User: What chemical problem does this site on a nucleoside deaminase from Thiomicrorhabdus pose for a minibinder?

Target sequence: MNIEEMLKVAISEARTGLEEGGIPIGAALFSDDGTLLGKGHNRRVQDDDPAIHAETDAFRNAGRQTDYRKTVMVTTLSPCWYCSGLVRQFGIGTVIIGENETFKGGEDWLKENGVKVIVADNSECKQLLNQFIEKHPEIWNEDIGVPCECSNDEN

Starting binder: QRNREQRERLERSQEQLLRAALILRRAKRQGASRRRIERLKDRVREAAKRVRELEAEMRREGHYTEEDERVTREVMRAADEALQ

Co-folded model of the target and the binder:
């Protein structure tokens, strides 16, 4: 399975996330022979769980693997800091990134530390996320750690 | 092909609705804030709306089965209970 085919799986997850009302970021984990191990999407909104980014969802849906060194993580957006840490912690060998214009977290750190990083510069990935941000900038800002001027929880 | 895609979308939407309902119930048991409870109720309502929209689409095309209706009824009941 080539890079474009792998990226289509992640994009499909991003679109599913959008249909559910969430941030349209998708990811998938593949073995080196192209077998899909797991896929997922950002679930901050759907599950009210800010820890579930596309990469963590794909990783957990792949289930227990004993060796990640030859796996490929495909994501529609450049990974944030802790998802980059997940890649390093488990030795995921390759990251394929749909776009890194909207956000760029640990991408350079991955490159500097032996992870093969491929940036596809995919226009669909950019369009999906930018359309969501335009409508829901507050949800996006929450997911990247930018403080909101909204009311605090009252309990 | 289209039948399979619609069925997959329905199944995912039913799962999402059930998930949203269970998250809301857990949040209530754990004493979550008023703001969080209302946010979670909104998620349940939105997920239920998506299931109903897919149900209507599939009925128009003749793809909605008795088993689909049974599963939808069960997840809607869980949603209604969670919203109370």
């Amino acid at each position: 399975m080539n890079i474009e085919e792998m990226l289509k799986v992640a994009i499909s997850e991003a679109r599913t996330g959008l249909e559910e009302g969430g941030i349209p970021i998708g990811a998938a984990l593949f073995s080196d022979d192209g077998t899909l191990l797991g896929k997922g999407h950002n679930r901050r909104v759907q599950d009210d769980d800010p820890a579930i980014h596309a990469e963590t969802d794909a990783f957990r849906n792949a289930g227990r693997q004993t060796d990640y060194r030859k796996t490929v993580m495909v994501t529609t957006l450049s990974p944030c800091w802790y998802c980059s840490g997940l890649v390093r912690q488990f030795g995921i060998g390759t990251v394929i990134i749909g776009e890194n214009e909207t956000f760029k977290g640990g991408e350079d750190w991955l490159k500097e530390n032996g992870v093969k990083v491929i940036v596809a510069d995919n226009s669909e990935c950019k369009q999906l996320l930018n359309q969501f941000i335009e409508k829901h900038p507050e949800i996006w800002n929450e997911d990247i750690g930018v403080p909101c001027e909204c009311s605090n929880d009252e309990n | 092909q289209r039948n399979r895609e619609q069925r997959e979308r329905l199944e995912r939407s039913q799962e999402q609705l059930l998930r949203a309902a269970l998250i809301l119930r857990r949040a209530k048991r754990q004493g979550a804030s008023r703001r969080r409870i209302e946010r979670l109720k909104d998620r349940v309502r939105e997920a239920a709306k998506r299931v109903r929209e897919l149900e209507a689409e599939m009925r128009r095309e003749g793809h909605y089965t008795e088993e689909d209706e049974r599963v939808t009824r069960e997840v809607m009941r869980a949603a209604d209970e969670a919203l109370q």

Reply: The site is acidic and offers little hydrophobic surface. Target Glu19 and Glu20 form one charged patch, Asp47 and Asp48 another, with Gly21, Arg43, Val45 and Gln46 nearby. A helical binder must repay the cost of stripping water from those carboxylates. All structures and binding outcomes here are computed, not measured.

User: Would p.Arg35Asn + p.Arg36Asn, in the binder's second helix, be expected to mature affinity?

Reply: No, predicted affinity erodes. Arg36 forms a salt bridge with target Asp48, while Arg35 only grazes target Asn152. The candidate has no reliable pose, perhaps because short, neutral asparagine cannot replace that bridge.

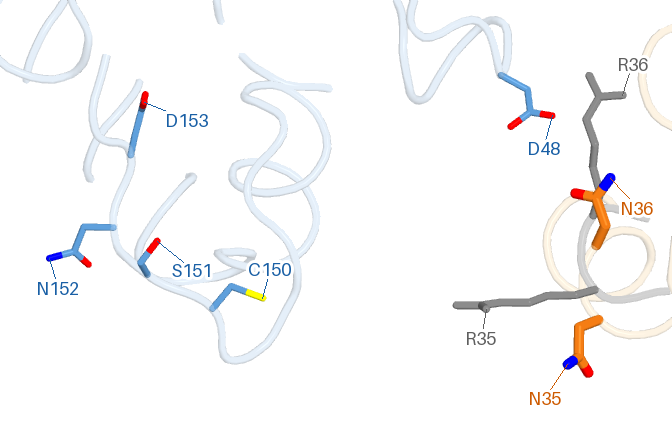
p.Arg35Asn + p.Arg36Asn near target Asp48 and Asn152, with old side chains gray, new ones orange and target residues blue. In every panel, a dashed line is a polar contact in that particular model; the text goes by what most predictions agree on, which may be fewer bonds.

User: Does p.Arg50His, further along that helix, outperform the starting design?

Reply: It does in the prediction, becoming the best design so far. Arg50 hydrogen-bonds to the backbone of target Glu19 and Glu20 and rests against Glu20. His50 instead packs against Glu19, as binder Arg9 now does too. A compact ring may fit better here.

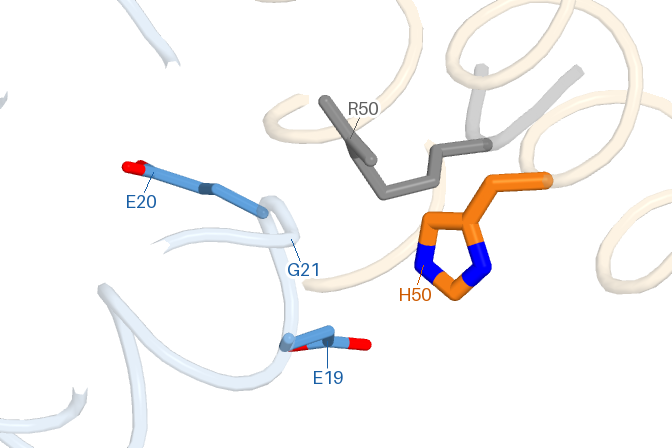
p.Arg50His beside target Glu19, Glu20 and Gly21.

User: What would you anticipate from p.Arg36Asn + p.His50Asn?

Reply: A steep predicted decline. The side chains holding target Asp48 and Glu19 both go, and no dependable pose remains. Weakening both acidic patches at once is a plausible cause.

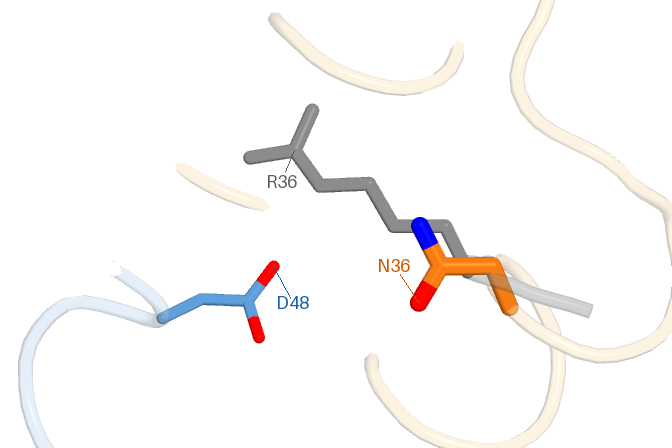
p.Arg36Asn beside target Asp48.

User: Would p.Arg19Leu + p.Arg36Tyr mature affinity?

Reply: No, modelled affinity falls sharply, with no trustworthy pose. Binder Arg19, in the first helix, pairs with target Asp47 but lies near target Arg43. Any relief from that repulsion is apparently outweighed by removing the charges that meet Asp47 and Asp48.

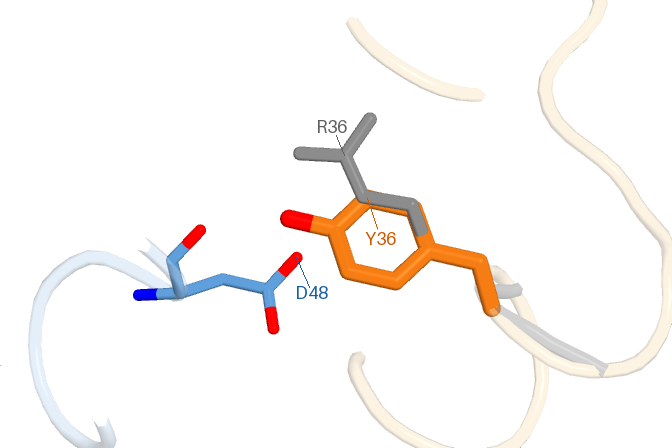
p.Arg36Tyr near target Asp48, overlaid on the earlier design's pose.

User: Does p.Arg9Pro beat the best design so far?

Reply: No, it is predicted to underperform, and its placement is uncertain. Arg9 packs and forms a salt bridge with target Glu19. Proline removes the charge and may also distort the first helix.

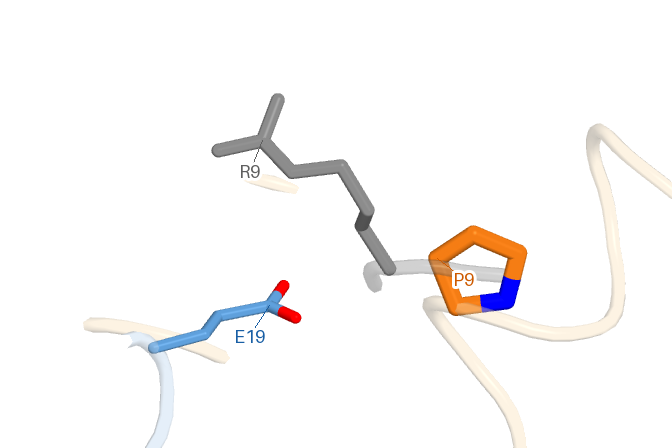
p.Arg9Pro near target Glu19.

User: What should I expect from p.Arg43Phe + p.Ala47Arg in the second helix?

Reply: A predicted improvement, so both are carried forward. Binder Arg43 touches target Val45 and Gln46 and hydrogen-bonds to the Glu20 backbone. Phe43 trades that bond for added packing on Gly21, probably suiting this less charged spot. Where alanine has no steady contact, Arg47 packs on target Glu20 and hydrogen-bonds to the Glu19 and Glu20 backbone. Binder Arg39 loses its bridge to target Asp48. Neither mutation can be credited alone.

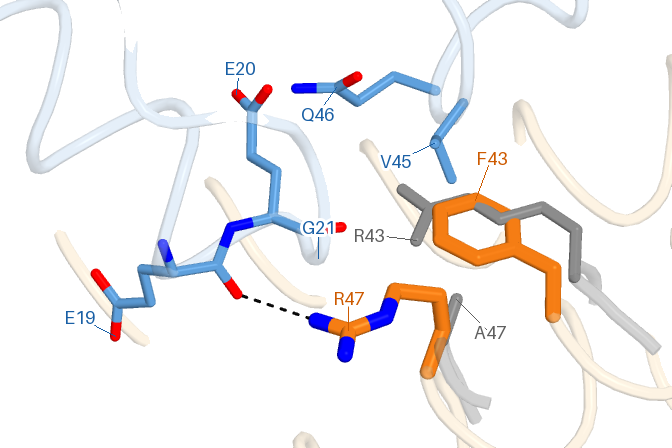
p.Arg43Phe + p.Ala47Arg with target Glu19, Glu20, Gly21, Val45 and Gln46.

User: Is p.Ile23Asn + p.Arg47Gln affinity-maturing?

Reply: No, computed affinity erodes. In the first helix, Asn23 swaps isoleucine's packing on target Asp47 for a hydrogen bond. Gln47 keeps only the bond to the target's Glu20 backbone, and binder Phe43 leaves Gly21. Binder Arg39 regains its bridge, but Arg19 nears the like-charged target Arg60. The lost packing may outweigh the new bonds.

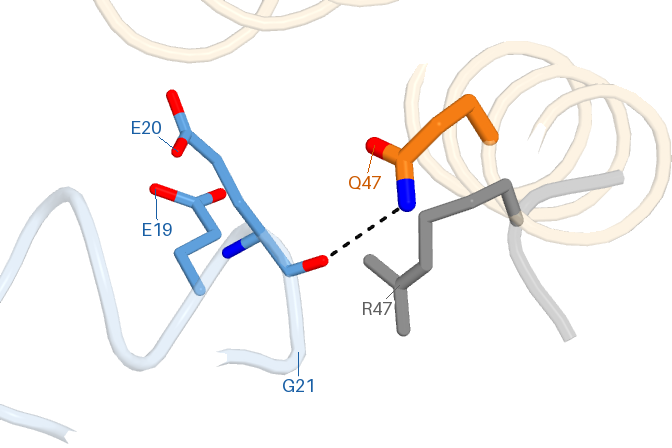
p.Arg47Gln beside target Glu19, Glu20 and Gly21.

User: Does p.Arg35Val + p.Leu40Phe outperform the best design so far?

Reply: No, its predicted binding is far weaker, with no settled pose. Arg35 only brushes the target's tail, whereas Leu40, in the second helix, packs on target Asp48. Phenylalanine may be too bulky there, though valine could also weaken the helix.

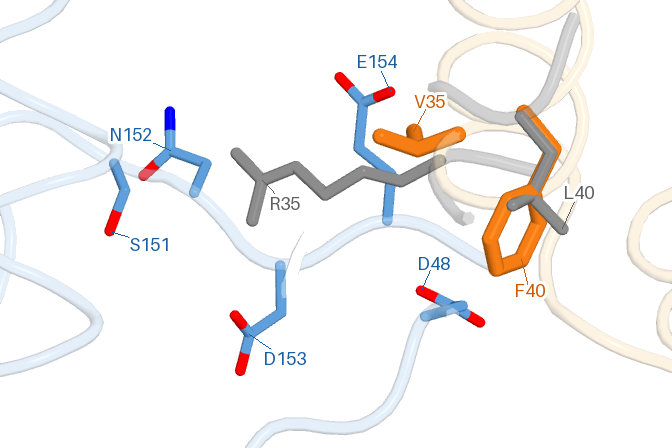
p.Arg35Val + p.Leu40Phe near target Asp48 and Ser151 to Glu154, overlaid on the earlier design's pose.

User: What would you anticipate from p.Arg34Ala + p.Leu54Asn?

Reply: A decline in predicted binding. At opposite ends of the second helix, Arg34 skims target Asn155 and Leu54 skims target Glu19, and neither replacement makes steady contact. Such faint contacts hardly explain the result.

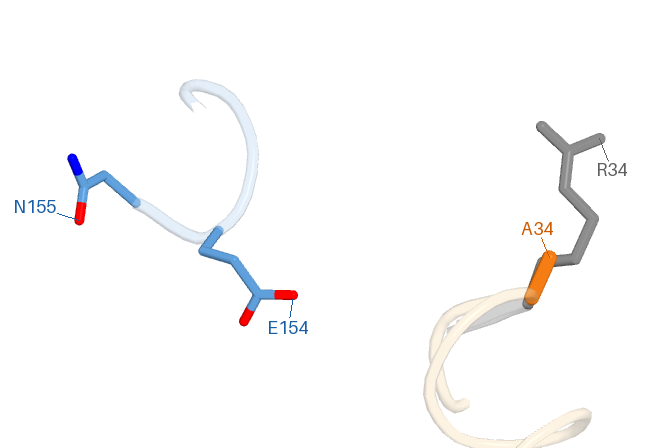
p.Arg34Ala near target Glu154 and Asn155.

User: Would p.Met58Ser, late in the second helix, mature affinity?

Reply: No, predicted affinity stays flat, so it is not kept. Neither residue steadily touches the target. Binder Arg39 recovers its bridge to target Asp48 without evident benefit.

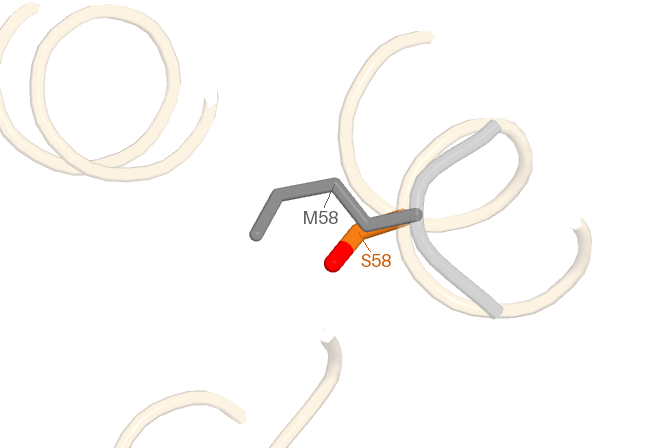
p.Met58Ser, with no target residue close enough to draw.

User: Does p.Arg34Pro + p.Leu40Val do better than the best design so far?

Reply: No, it does much worse in the prediction. The shorter Val40 hardly reaches target Asp48, and Pro34 loses a faint touch on target Asn155. Poorer packing, a helix disturbed by proline, or both could be responsible.

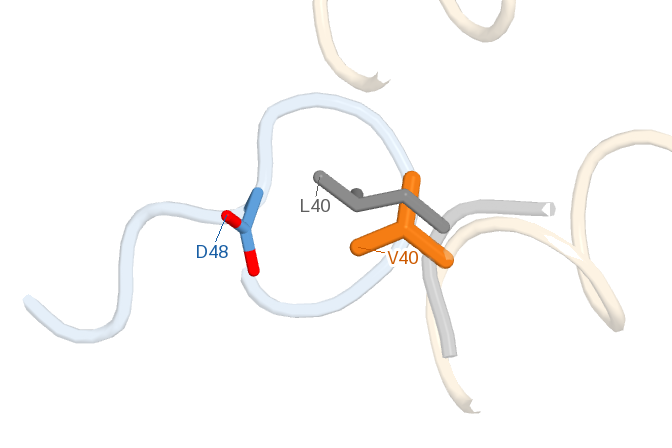
p.Leu40Val beside target Asp48.

User: What would p.Arg19Tyr + p.Leu40Phe do?

Reply: Modelled binding drops steeply, and no reliable pose emerges. Tyrosine cannot replace the salt bridge to target Asp47, and phenylalanine may again crowd target Asp48.

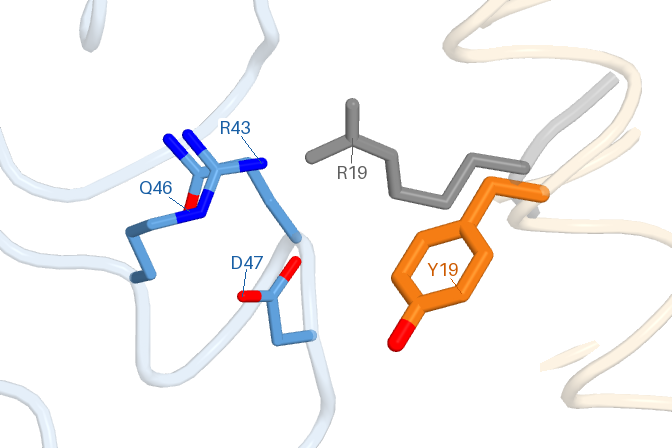
p.Arg19Tyr near target Arg43, Gln46 and Asp47.

User: Is p.Arg12Lys + p.Gln16Ser, in the first helix, affinity-maturing?

Reply: No, computed affinity holds level, and the pair is set aside. Lys12 exchanges a salt bridge with target Glu19 for packing and a hydrogen bond at target Thr16. Ser16 loses glutamine's contact with target Gln46, but stays against Glu20 and bonds to its backbone. Binder Ser13 gains a bond to target Glu19, and binder Arg47 touches Gly21. Gains and losses seem to cancel.

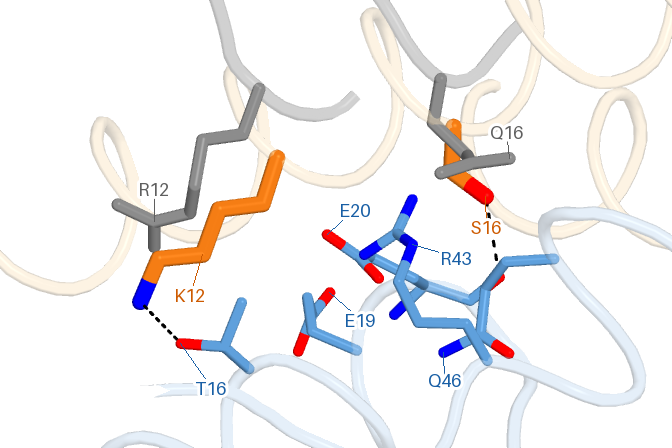
p.Arg12Lys + p.Gln16Ser with target Thr16, Glu19, Glu20, Arg43 and Gln46.

User: Does p.Asn3Leu outperform the best design so far?

Reply: No, predicted performance is on par, and asparagine stays. At the start of the first helix, neither side chain has a lasting target contact.

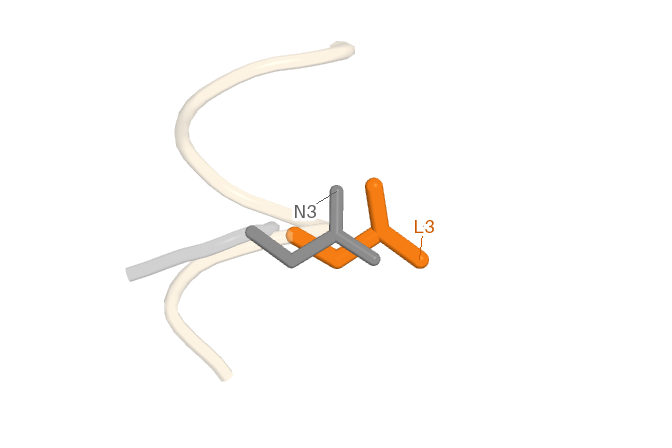
p.Asn3Leu, with no target residue within drawing range.

User: What would you expect from p.Arg36Ala + p.Leu40Val?

Reply: A large predicted decline, without a dependable pose. Both original residues hold target Asp48, one by charge and one by packing, and shortening both probably leaves it without a partner.

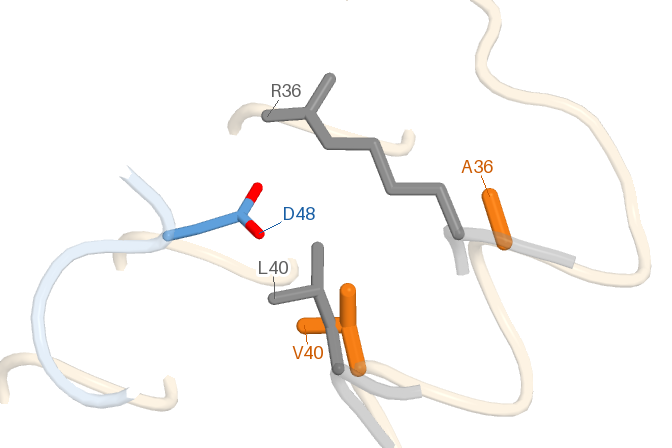
p.Arg36Ala + p.Leu40Val near target Asp48, overlaid on the earlier design's pose.

User: Would p.Gln16Val + p.Asp80Ala mature affinity?

Reply: Yes, predicted affinity improves, making this the best design so far. Val16 keeps glutamine's packing on target Glu20 but drops target Gln46. Position 80, in the third helix, has no steady contact either way. The contacts do not explain the gain, though burying a nonpolar side chain or shedding negative charge might help.

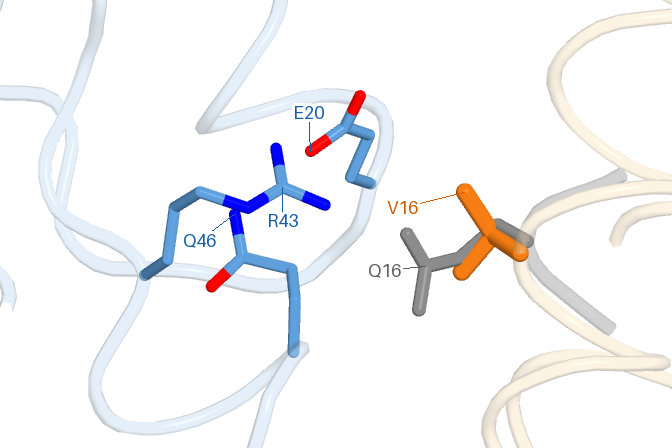
p.Gln16Val with target Glu20, Arg43 and Gln46.

User: Does p.Ile23His + p.Arg35Val outperform that design?

Reply: No, it is predicted to underperform. His23 keeps isoleucine's packing on target Asp47, bonds to its backbone and reaches Asp48, while Val35 loses a slight touch on target Asp153. Binder Arg39 gains a bridge to target Glu142, but binder Arg47 loses its bond to the target's Glu20 backbone. The added contacts may come at the expense of fit elsewhere.

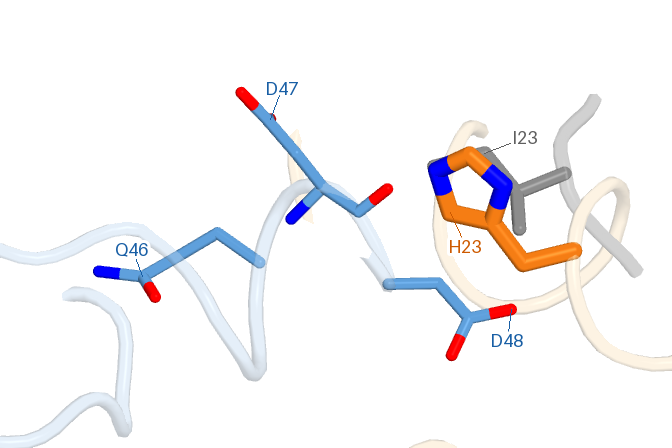
p.Ile23His with target Gln46, Asp47 and Asp48.

User: Which design is best overall?

Reply: The one carrying p.Gln16Val + p.Arg43Phe + p.Ala47Arg + p.Arg50His + p.Asp80Ala. It has a confidently modelled interface and is predicted to bind far better than the start.

Final binder: QRNREQRERLERSQEVLLRAALILRRAKRQGASRRRIERLKDFVRERAKHVRELEAEMRREGHYTEEDERVTREVMRAAAEALQ

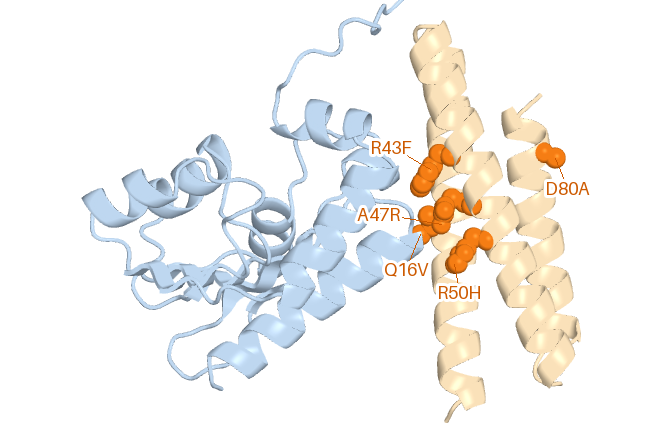
The final complex, with the target pale blue, the binder pale orange and side chains differing from the start as orange spheres.

User: What does this target want from a binder?

Reply: The predictions favor long, positive side chains backed by close packing. Binder Arg19 and Ile23 hold target Asp47, and binder Arg36 and Leu40 hold target Asp48. At the other patch, binder Arg9 and His50 meet target Glu19, while binder Arg12, Val16 and Arg47 lie against target Glu20, with Arg47 also bonding to the backbone. Between the patches, the aromatic binder Phe43 covers target Gly21, Val45 and Gln46.

The predictions disfavor removing the binder's charge at 19 or 36, resizing Leu40, putting polar residues at 23 and placing proline in the helices. Most of this evidence comes from paired mutations, so each position's share remains uncertain.